# A nanobody against an Hpt domain

A histidine on the face of a helix is the signature of Hpt domains, which use it to relay phosphoryl groups in signalling. The target here was an Hpt domain protein from Oceanospirillales, and the binder was a nanobody. All structures and changes in binding came from computation, not from experiment.

Target: MLNLESLHEMVGNDPDMVKELLGQFIETTQDDMRNLQDAIAAGNTRDVAGLAHRIKGSCFVVGASQLAEFADLLERDGREDNASRFDDLSSKIAAEFQQVLNAIDKLR

Starting nanobody: EVQLVESGGGLVQAGGSLRLFCAASGFTVDDYLIAWLRQAPGKRREWVALIYLGDVTLYADSVKDRFTISRDNAKNTVSLQMNSLKPEDTAIYFCARNGSSSRVLWGQGTQVTVSS

Co-folded model of the target and the binder:
């Protein structure tokens, strides 16, 4: 689920730095998910694509590949002005994010 | 072709300033975590600063308040402004991108030499 190999290569195994980056991942993704719900409610497919893009990028920091895959699909749909799967994909993103949070908690 | 190219290194007196640039080809810097690292002679490569989505920035304690990392999406570059330079900052400076896999993409490095 999580893969921290790339992060460790760049910043080493310093527990305080890894904890800080994981905290930044959590905070950033929670903010993006809140904004994503607003964009879906407003029917703003361009904003949905941009927010999904941001979530995908944050996932690369921690190696959350399944979450990145759902975000990638949502990004593609938003760029294609296709809202038909927004509710389904956003629900999958929320569920997978919770699994990632659980995995991060187990590392503490 | 996917690559990172560092530039802006050189010789500078202690207390001086220098600005490094990391130019990306084949990908958009905004999509990734980009970091600066450095390697002094005989030492392990160490992390210096990083930037990623939402302009989140983090710094190693040794450079905090002296170095500033920033991103220019129009030029597809990341830069490192280095102020109040010390002889201890002498190193080869590398930029790196985290990979979508387990592989990190490294630049070739640019030499920074700080004389007393």
């Amino acid at each position: 689920m999580l893969n921290l190999e790339s992060l460790h290569e760049m910043v080493g195994n310093d527990p305080d730095m890894v904890k800080e980056l994981l905290g930044q991942f959590i905070e950033t993704t929670q903010d993006d998910m809140r904004n994503l719900q607003d964009a879906i409610a407003a029917g703003n497919t361009r904003d949905v694509a941009g927010l999904a893009h941001r979530i995908k990028g944050s996932c690369f920091v921690v190696g959350a590949s399944q979450l990145a895959e759902f975000a990638d699909l949502l990004e593609r749909d938003g760029r294609e002005d296709n809202a038909s799967r927004f509710d389904d994909l956003s629900s999958k993103i929320a569920a997978e994010f919770q699994q990632v949070l659980n995995a991060i908690d187990k590392l503490r | 072709e996917v690559q990172l190219v560092e530039s802006g290194g050189g010789l500078v007196q202690a207390g001086g300033s220098l600005r490094l640039f990391c130019a990306a080809s084949g990908f958009t810097v905004d999509d990734y975590l980009i970091a600066w690292l450095r390697q002094a002679p005989g030492k392990r490569r160490e992390w210096v600063a990083l930037i990623y989505l939402g302009d989140v920035t983090l710094y190693a304690d040794s450079v905090k308040d002296r170095f500033t990392i920033s991103r220019d999406n129009a030029k597809n570059t990341v830069s490192l402004q280095m102020n109040s330079l010390k002889p201890e900052d002498t190193a080869i400076y590398f930029c790196a991108r985290n990979g979508s896999s387990s592989r990190v993409l490294w630049g070739q490095g640019t030499q920074v030499t700080v004389s007393s």

Residues are numbered sequentially along each chain, not by an antibody scheme. That histidine, the target's His53, lay at one edge of a mostly helical site that included hydrophobic Met10, Leu21, Phe60 and Val61. Each step mutated the nanobody and was compared with the running best, initially the starting design.

## CDR2 and CDR3 across the helices

The first step put asparagine in place of Leu50, which had packed on target Leu21, and threonine in place of Asn98, which had hydrogen-bonded to the backbone of target Phe60. Predicted affinity fell. No reliable pose emerged, leaving the cause unclear.

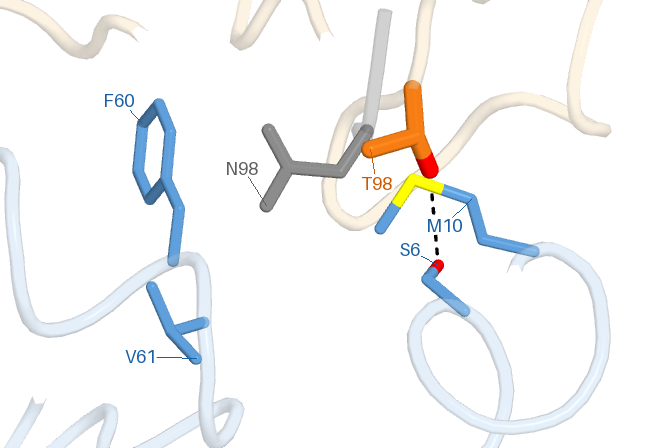
Threonine in place of Asn98 near target Met10 and Phe60, with the old side chain gray, the new one orange and target residues blue. Dashes in these pictures mark polar contacts in a single prediction; a bond that most other predictions lack is treated as absent in the text.

Next came leucine in place of Gly54, which had no steady contact, and phenylalanine in place of Val104, which lay against target Glu9 and Met10. By the model, this design was far less likely to bind. Its pose was also uncertain; either larger side chain may have crowded the interface.

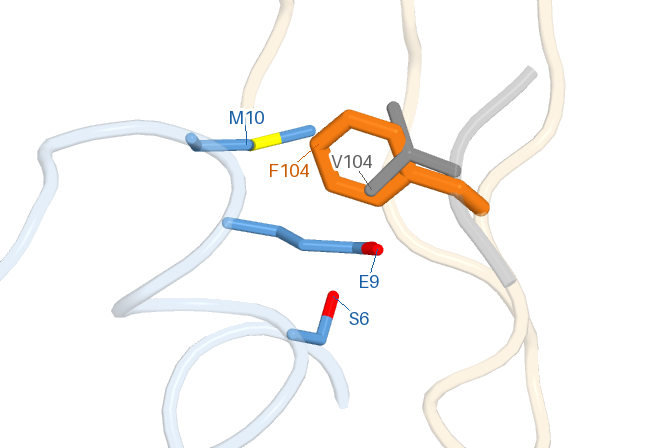
Phenylalanine in place of Val104, with target Ser6, Glu9 and Met10.

Valine in place of Tyr52, which rested on target Val61, was paired with threonine in place of Ser101, which had no steady partner. Predicted affinity held about level, and neither was kept. The nanobody shifted: Val52 met target Gly57, Thr101 stayed free, and contacts gained elsewhere perhaps offset those lost.

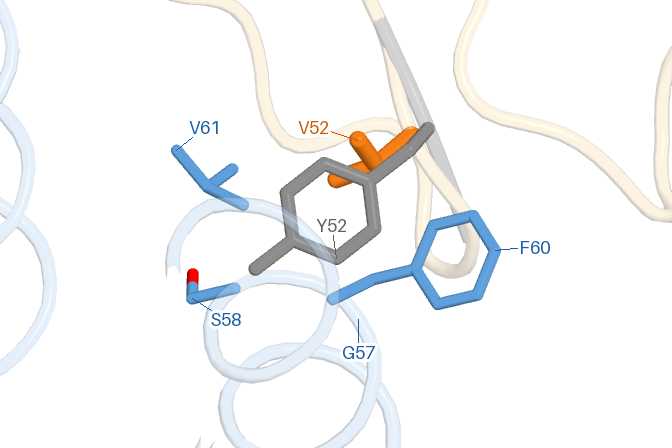
Valine in place of Tyr52 near target Gly57 and Val61, with the old binder laid onto the new pose.

The following step placed serine in place of Leu53, which packed on target Gly57 and Ser58, arginine in place of the uninvolved Gly54, and valine in place of Gly99, which grazed target Ser6. Predicted binding hardly changed, so the starting design stayed. Ser53 and Val99 touched little, and the new arginine lay against the like-charged target Arg54. New CDR3 hydrogen bonds to target Asn3 and Ser6 may have compensated.

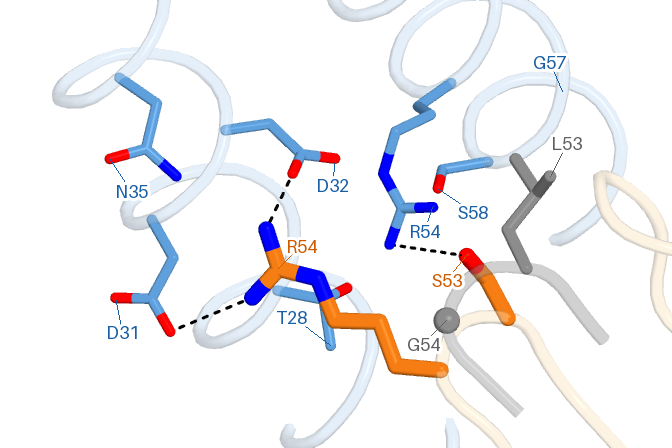
Serine in place of Leu53 and arginine in place of Gly54, with target Arg54, Gly57 and Ser58.

Then came lysine in place of Leu58, leucine in place of Ser100 and glycine in place of Ser102. The old residues had touched, respectively, target Glu20 and Leu21, Phe60, and (faintly) Ser6. The mutations were predicted to boost binding, and this became the running best. Lys58 formed a salt bridge with target Glu20, Leu100 spread over target Phe60, Gly63, Ser65 and Ala68, and Gly102 hydrogen-bonded backbone to backbone with target Ser6. Charge pairing, added hydrophobic burial and a closer backbone approach could each have helped.

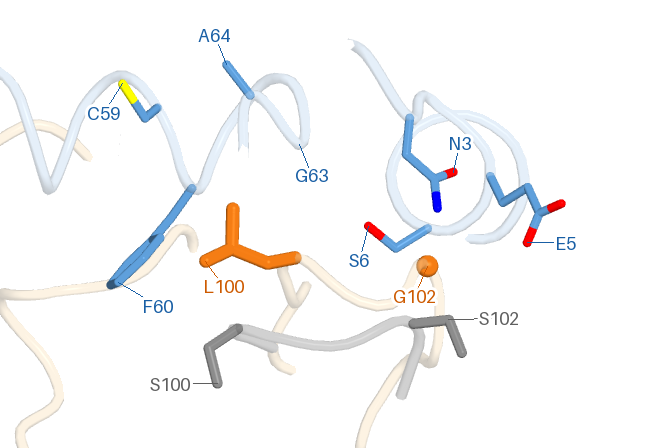
Leucine in place of Ser100 and glycine in place of Ser102, with target Ser6, Phe60 and Gly63.

## Around the target's Met10

Valine in place of Ala96, which barely reached target Met10, came with lysine in place of Arg103, which brushed target Ser6. Predicted affinity rose, and both joined the running best. Val96 packed on the methionine while Lys103 stayed peripheral, so filling a hydrophobic gap was the likelier, though unisolated, cause.

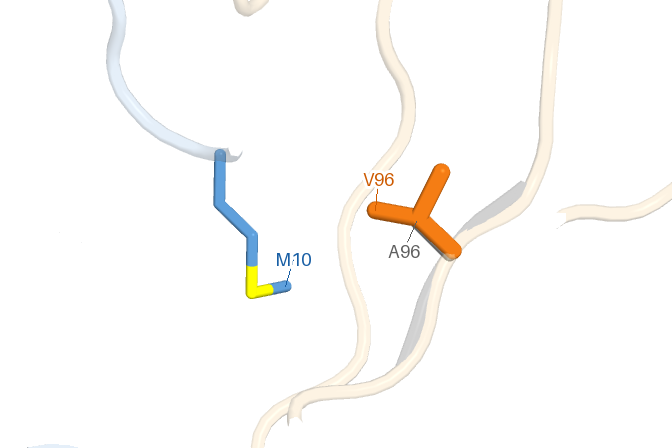
Valine in place of Ala96 beside target Met10, with the old binder laid onto the new pose.

Tryptophan in place of Arg97, which only skimmed target Met10, was tried alone. The model rated the design less likely to bind. The ring found no steady partner, and CDR2 lost packing on target Gln24 and Ser58, suggesting that the bulk disturbed the fit indirectly.

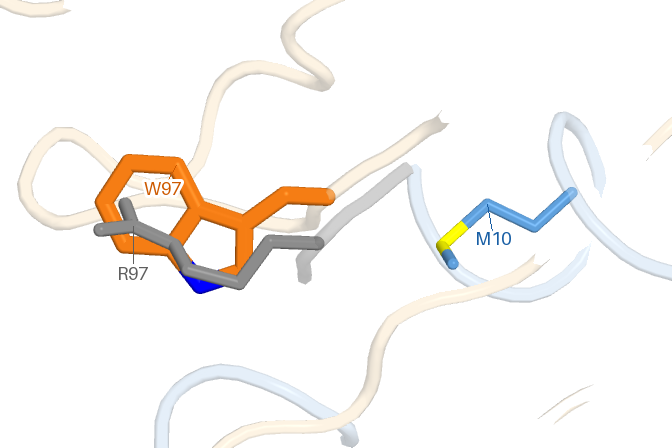
Tryptophan in place of Arg97, with target Met10.

The next step combined tyrosine in place of Val56, isoleucine in place of Lys103 and leucine in place of Val104. Val56 had packed on target Gln24, Lys103 had grazed target Ser6, and Val104 had lain on target Ser6, Glu9 and Met10. This was predicted to diminish binding. The new residues kept the same partners, but the nanobody's Trp106 lost its hydrogen bond to target Glu9, possibly displaced by the added bulk.

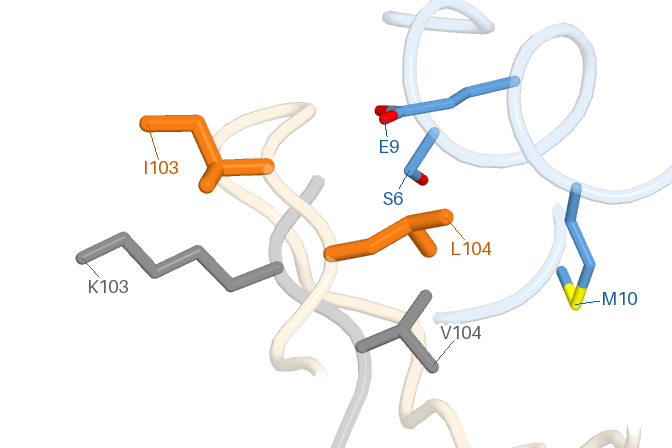
Leucine in place of Val104 and isoleucine in place of Lys103, with target Ser6, Glu9 and Met10.

## CDR1 and CDR2, from His53 to Gln24 of the target

Glutamate in place of Asp31, which hydrogen-bonded to target His53, accompanied proline in place of Leu33, which packed on target Met10, Leu21 and Val61. Predicted affinity dropped. Glu31 left the histidine, and Pro33 reached only target Phe60 and Val61. Losing either the polar link or leucine's reach could explain it.

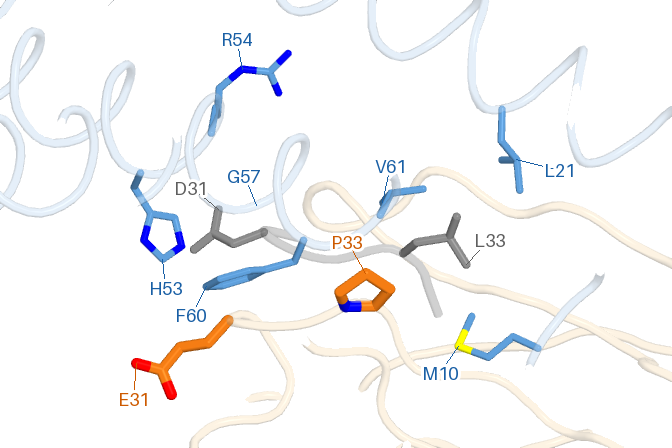
Proline in place of Leu33 and glutamate in place of Asp31, with target Met10, Leu21, His53 and Val61.

Another step introduced phenylalanine in place of Tyr32, proline in place of Leu50 and phenylalanine in place of Leu53. The originals had rested, respectively, on target Phe60, on Leu21, and on Gly57 and Ser58. Predicted affinity fell sharply. Phe53 spread along the helix bearing target His53, but Phe32 barely made contact and Pro50 made no steady contact. Proline may also have distorted its strand, since it cannot donate a backbone hydrogen bond.

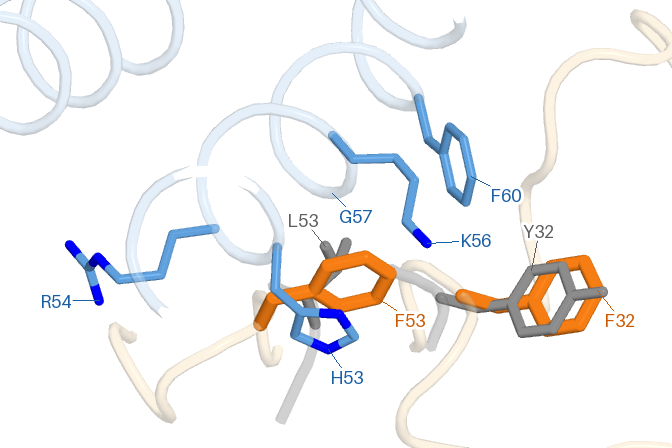
Phenylalanine in place of both Leu53 and Tyr32 near target His53, Gly57 and Phe60, with the old binder laid onto the new pose.

Phenylalanine in place of Val56, the neighbour of target Gln24, was the sole mutation of the next step. It was predicted to diminish binding. The ring also reached target Leu21, yet hydrogen bonds from Trp47 to target Asp14 and from Tyr52 to target Ser58 disappeared. As perhaps with tyrosine earlier, an aromatic ring seemed too large here.

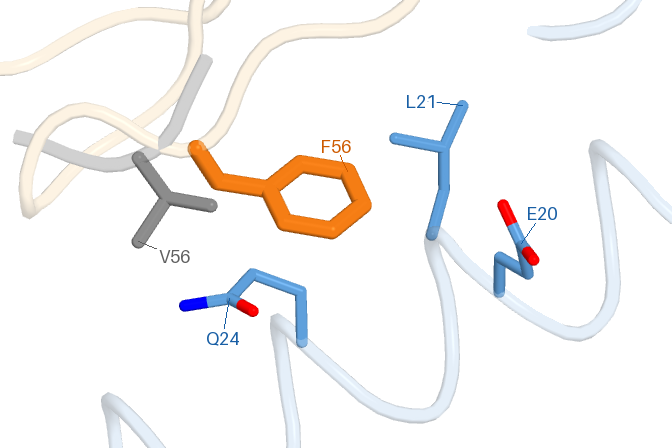
Phenylalanine in place of Val56, with target Glu20, Leu21 and Gln24.

## CDR3 and its neighbours along the target's Ser6, Met10 and Phe60

Threonine in place of Val104 swapped a methyl for a hydroxyl against target Ser6, Glu9 and Met10. Binding became less likely, by the model. Thr104 hydrogen-bonded to that serine and glutamate, but such bonds may not have repaid the cost of stripping water from a hydroxyl beside the methionine.

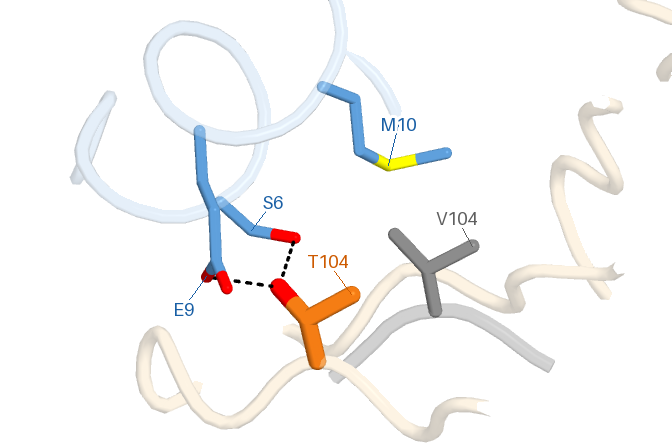
Threonine in place of Val104, with target Ser6, Glu9 and Met10.

Asn98 by now packed on target Met10, and one step put isoleucine in its place. Predicted affinity fell steeply. Ile98 touched target Ser6 and Met10, while Leu33 lost target Val61 and Asp31 lost its hydrogen bond to target His53. The branched side chain may have pushed neighbouring CDR1 out of position.

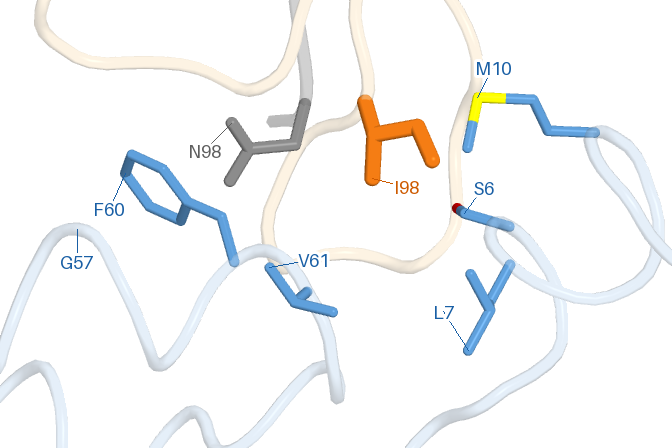
Isoleucine in place of Asn98, with target Ser6, Met10, Phe60 and Val61.

Aspartate then went in place of both Lys58, the salt-bridge partner of target Glu20, and Gly102, which skirted target Asn3, Glu5, Ser6 and Glu9. The design was much less likely to bind, according to the model. Asp58 touched target Gln24 instead, Asp102 had no steady contact, and the nanobody's Asp61 came near target Glu20. Adding negative charge opposite acidic patches probably caused repulsion.

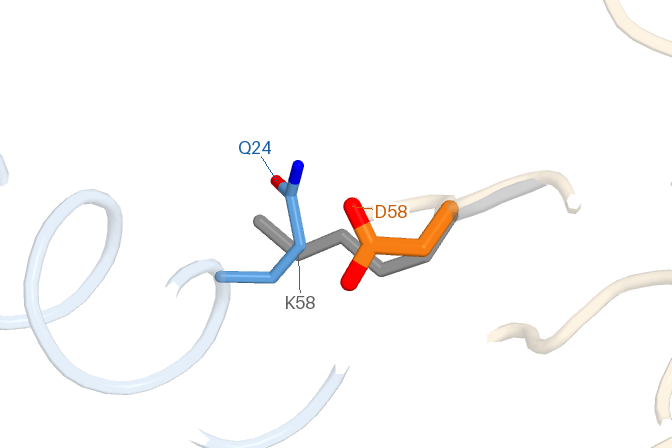
Aspartate in place of Lys58 near target Gln24, with the old binder laid onto the new pose.

Alanine in place of Tyr32, which packed on target Phe60, was combined with serine in place of Ala35, which grazed target Met10. Predicted affinity declined. Ser35 gained a hydrogen bond to the methionine's backbone, but Ala32 hardly reached the phenylalanine, and the lost aromatic packing may have mattered more.

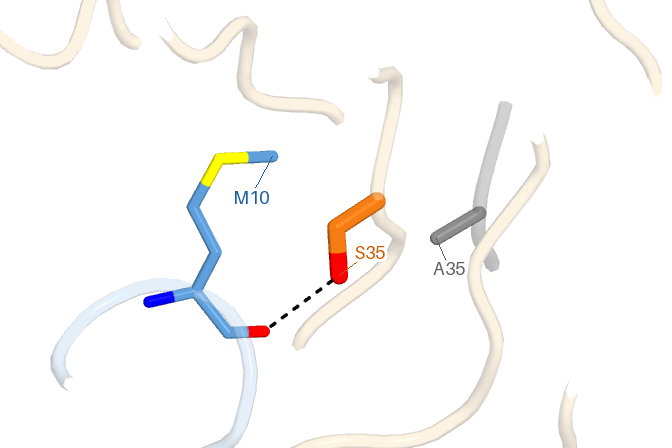
Serine in place of Ala35, with target Met10.

Phenylalanine in place of Val56 returned, with tyrosine in place of Asn98 and isoleucine in place of Leu100. The old residues had packed on target Gln24, on Met10, and on Phe60 and Ala68, respectively. The set was predicted to diminish binding greatly. Phe56 added target Glu20 and Leu21, but Ile100 lost target Ala68. Tyr98 sat on target Met10 while Leu37 and Val96 lost it, suggesting crowding.

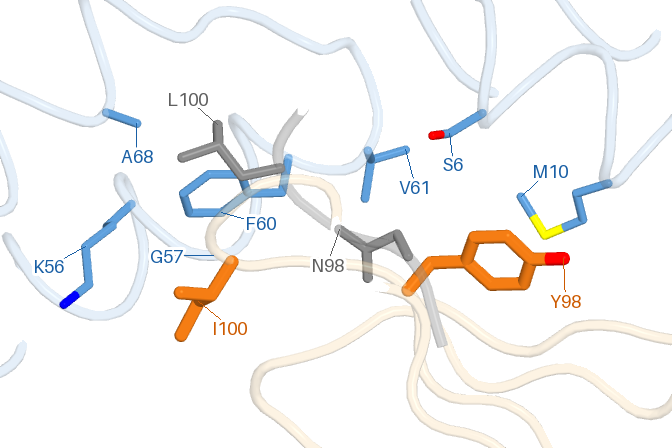
Tyrosine in place of Asn98 and isoleucine in place of Leu100, with target Met10, Phe60 and Ala68.

Proline in place of Asn98 next altered that same contact with target Met10. Predicted affinity rose, making this the running best. Pro98 nestled against target Met10, Phe60 and Val61, and Arg97 now packed on Phe60 too. Given isoleucine's result, hydrophobicity alone was insufficient; the compact ring probably fitted better and may have stiffened the loop.

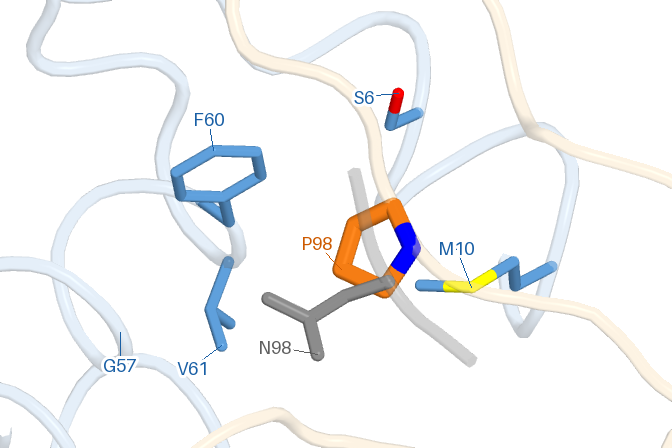
Proline in place of Asn98, with target Met10, Phe60 and Val61.

Glutamine in place of Arg97, now against target Phe60, came with arginine in place of Gly102, whose backbone hydrogen-bonded to target Ser6. By the model, binding became far less likely. Both new residues barely met the target, and the bonds from position 102 were gone. As with aspartate, a side chain there may have blocked close approach.

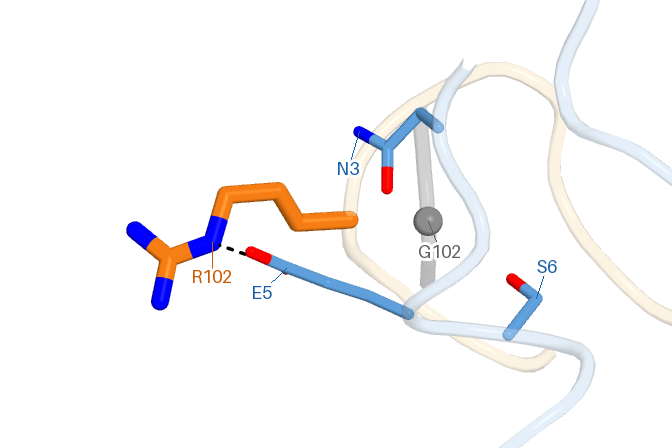
Arginine in place of Gly102, with target Asn3, Glu5 and Ser6.

Phenylalanine in place of Tyr32, which lay on target Gly57 and Phe60, was paired with serine in place of Leu100, which covered target Cys59, Phe60, Gly63 and Ala68. Predicted affinity plunged. Phe32 kept its partners and added target His53, and Asp30 and Asp31 formed salt bridges with target Arg54. Ser100, however, retained only the phenylalanine, making lost hydrophobic cover the likelier cause.

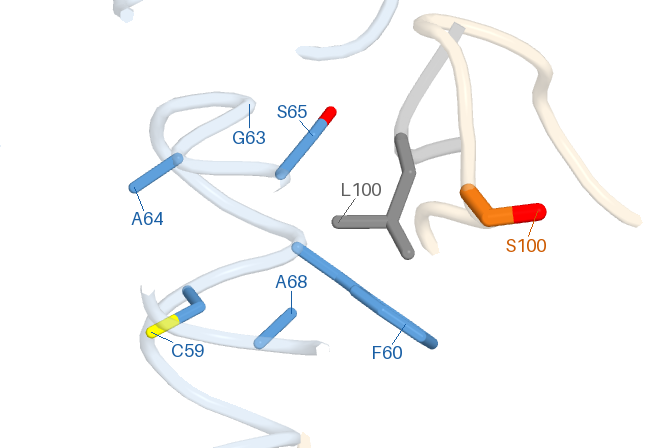
Serine in place of Leu100, with target Cys59, Phe60, Gly63 and Ala68.

## The whole interface

The best design carried Lys58, Val96, Pro98, Leu100, Gly102 and Lys103. By the model, it was far more likely to bind than the starting nanobody, and its interface was predicted with confidence.

Final nanobody: EVQLVESGGGLVQAGGSLRLFCAASGFTVDDYLIAWLRQAPGKRREWVALIYLGDVTKYADSVKDRFTISRDNAKNTVSLQMNSLKPEDTAIYFCVRPGLSGKVLWGQGTQVTVSS

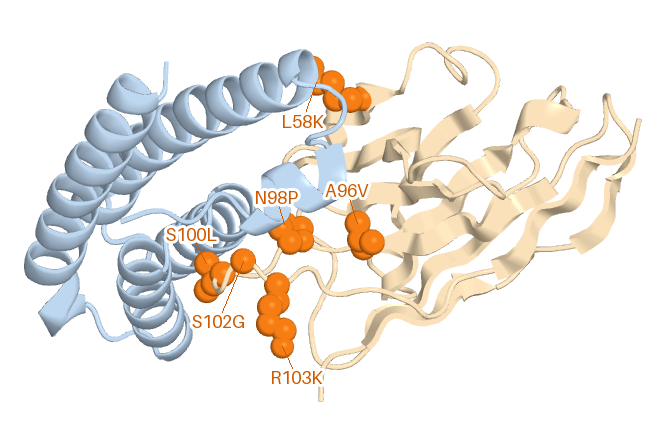
The final complex, with the target pale blue, the binder pale orange and side chains differing from the start as orange spheres.

The predictions favored closely fitting hydrophobic side chains over the target's Met10, Leu21, Phe60 and Val61. On the nanobody, that meant leucine at 33, 50 and 100, valine at 96 and 104, proline at 98, and tyrosine at 32. At the rim, they favored lysine at 58 opposite target Glu20, glycine at 102 against target Ser6, and CDR1 aspartates near target His53. Only the preferences at 56, 97, 98 and 104 were tested singly; the rest rested on combined mutations.

The predictions disfavored aromatic rings at 56 and 97, isoleucine or tyrosine at 98, polar or larger residues at 104, and negative charge facing the target's glutamates. An added contact or hydrogen bond often came with lower predicted affinity when the existing fit was disturbed.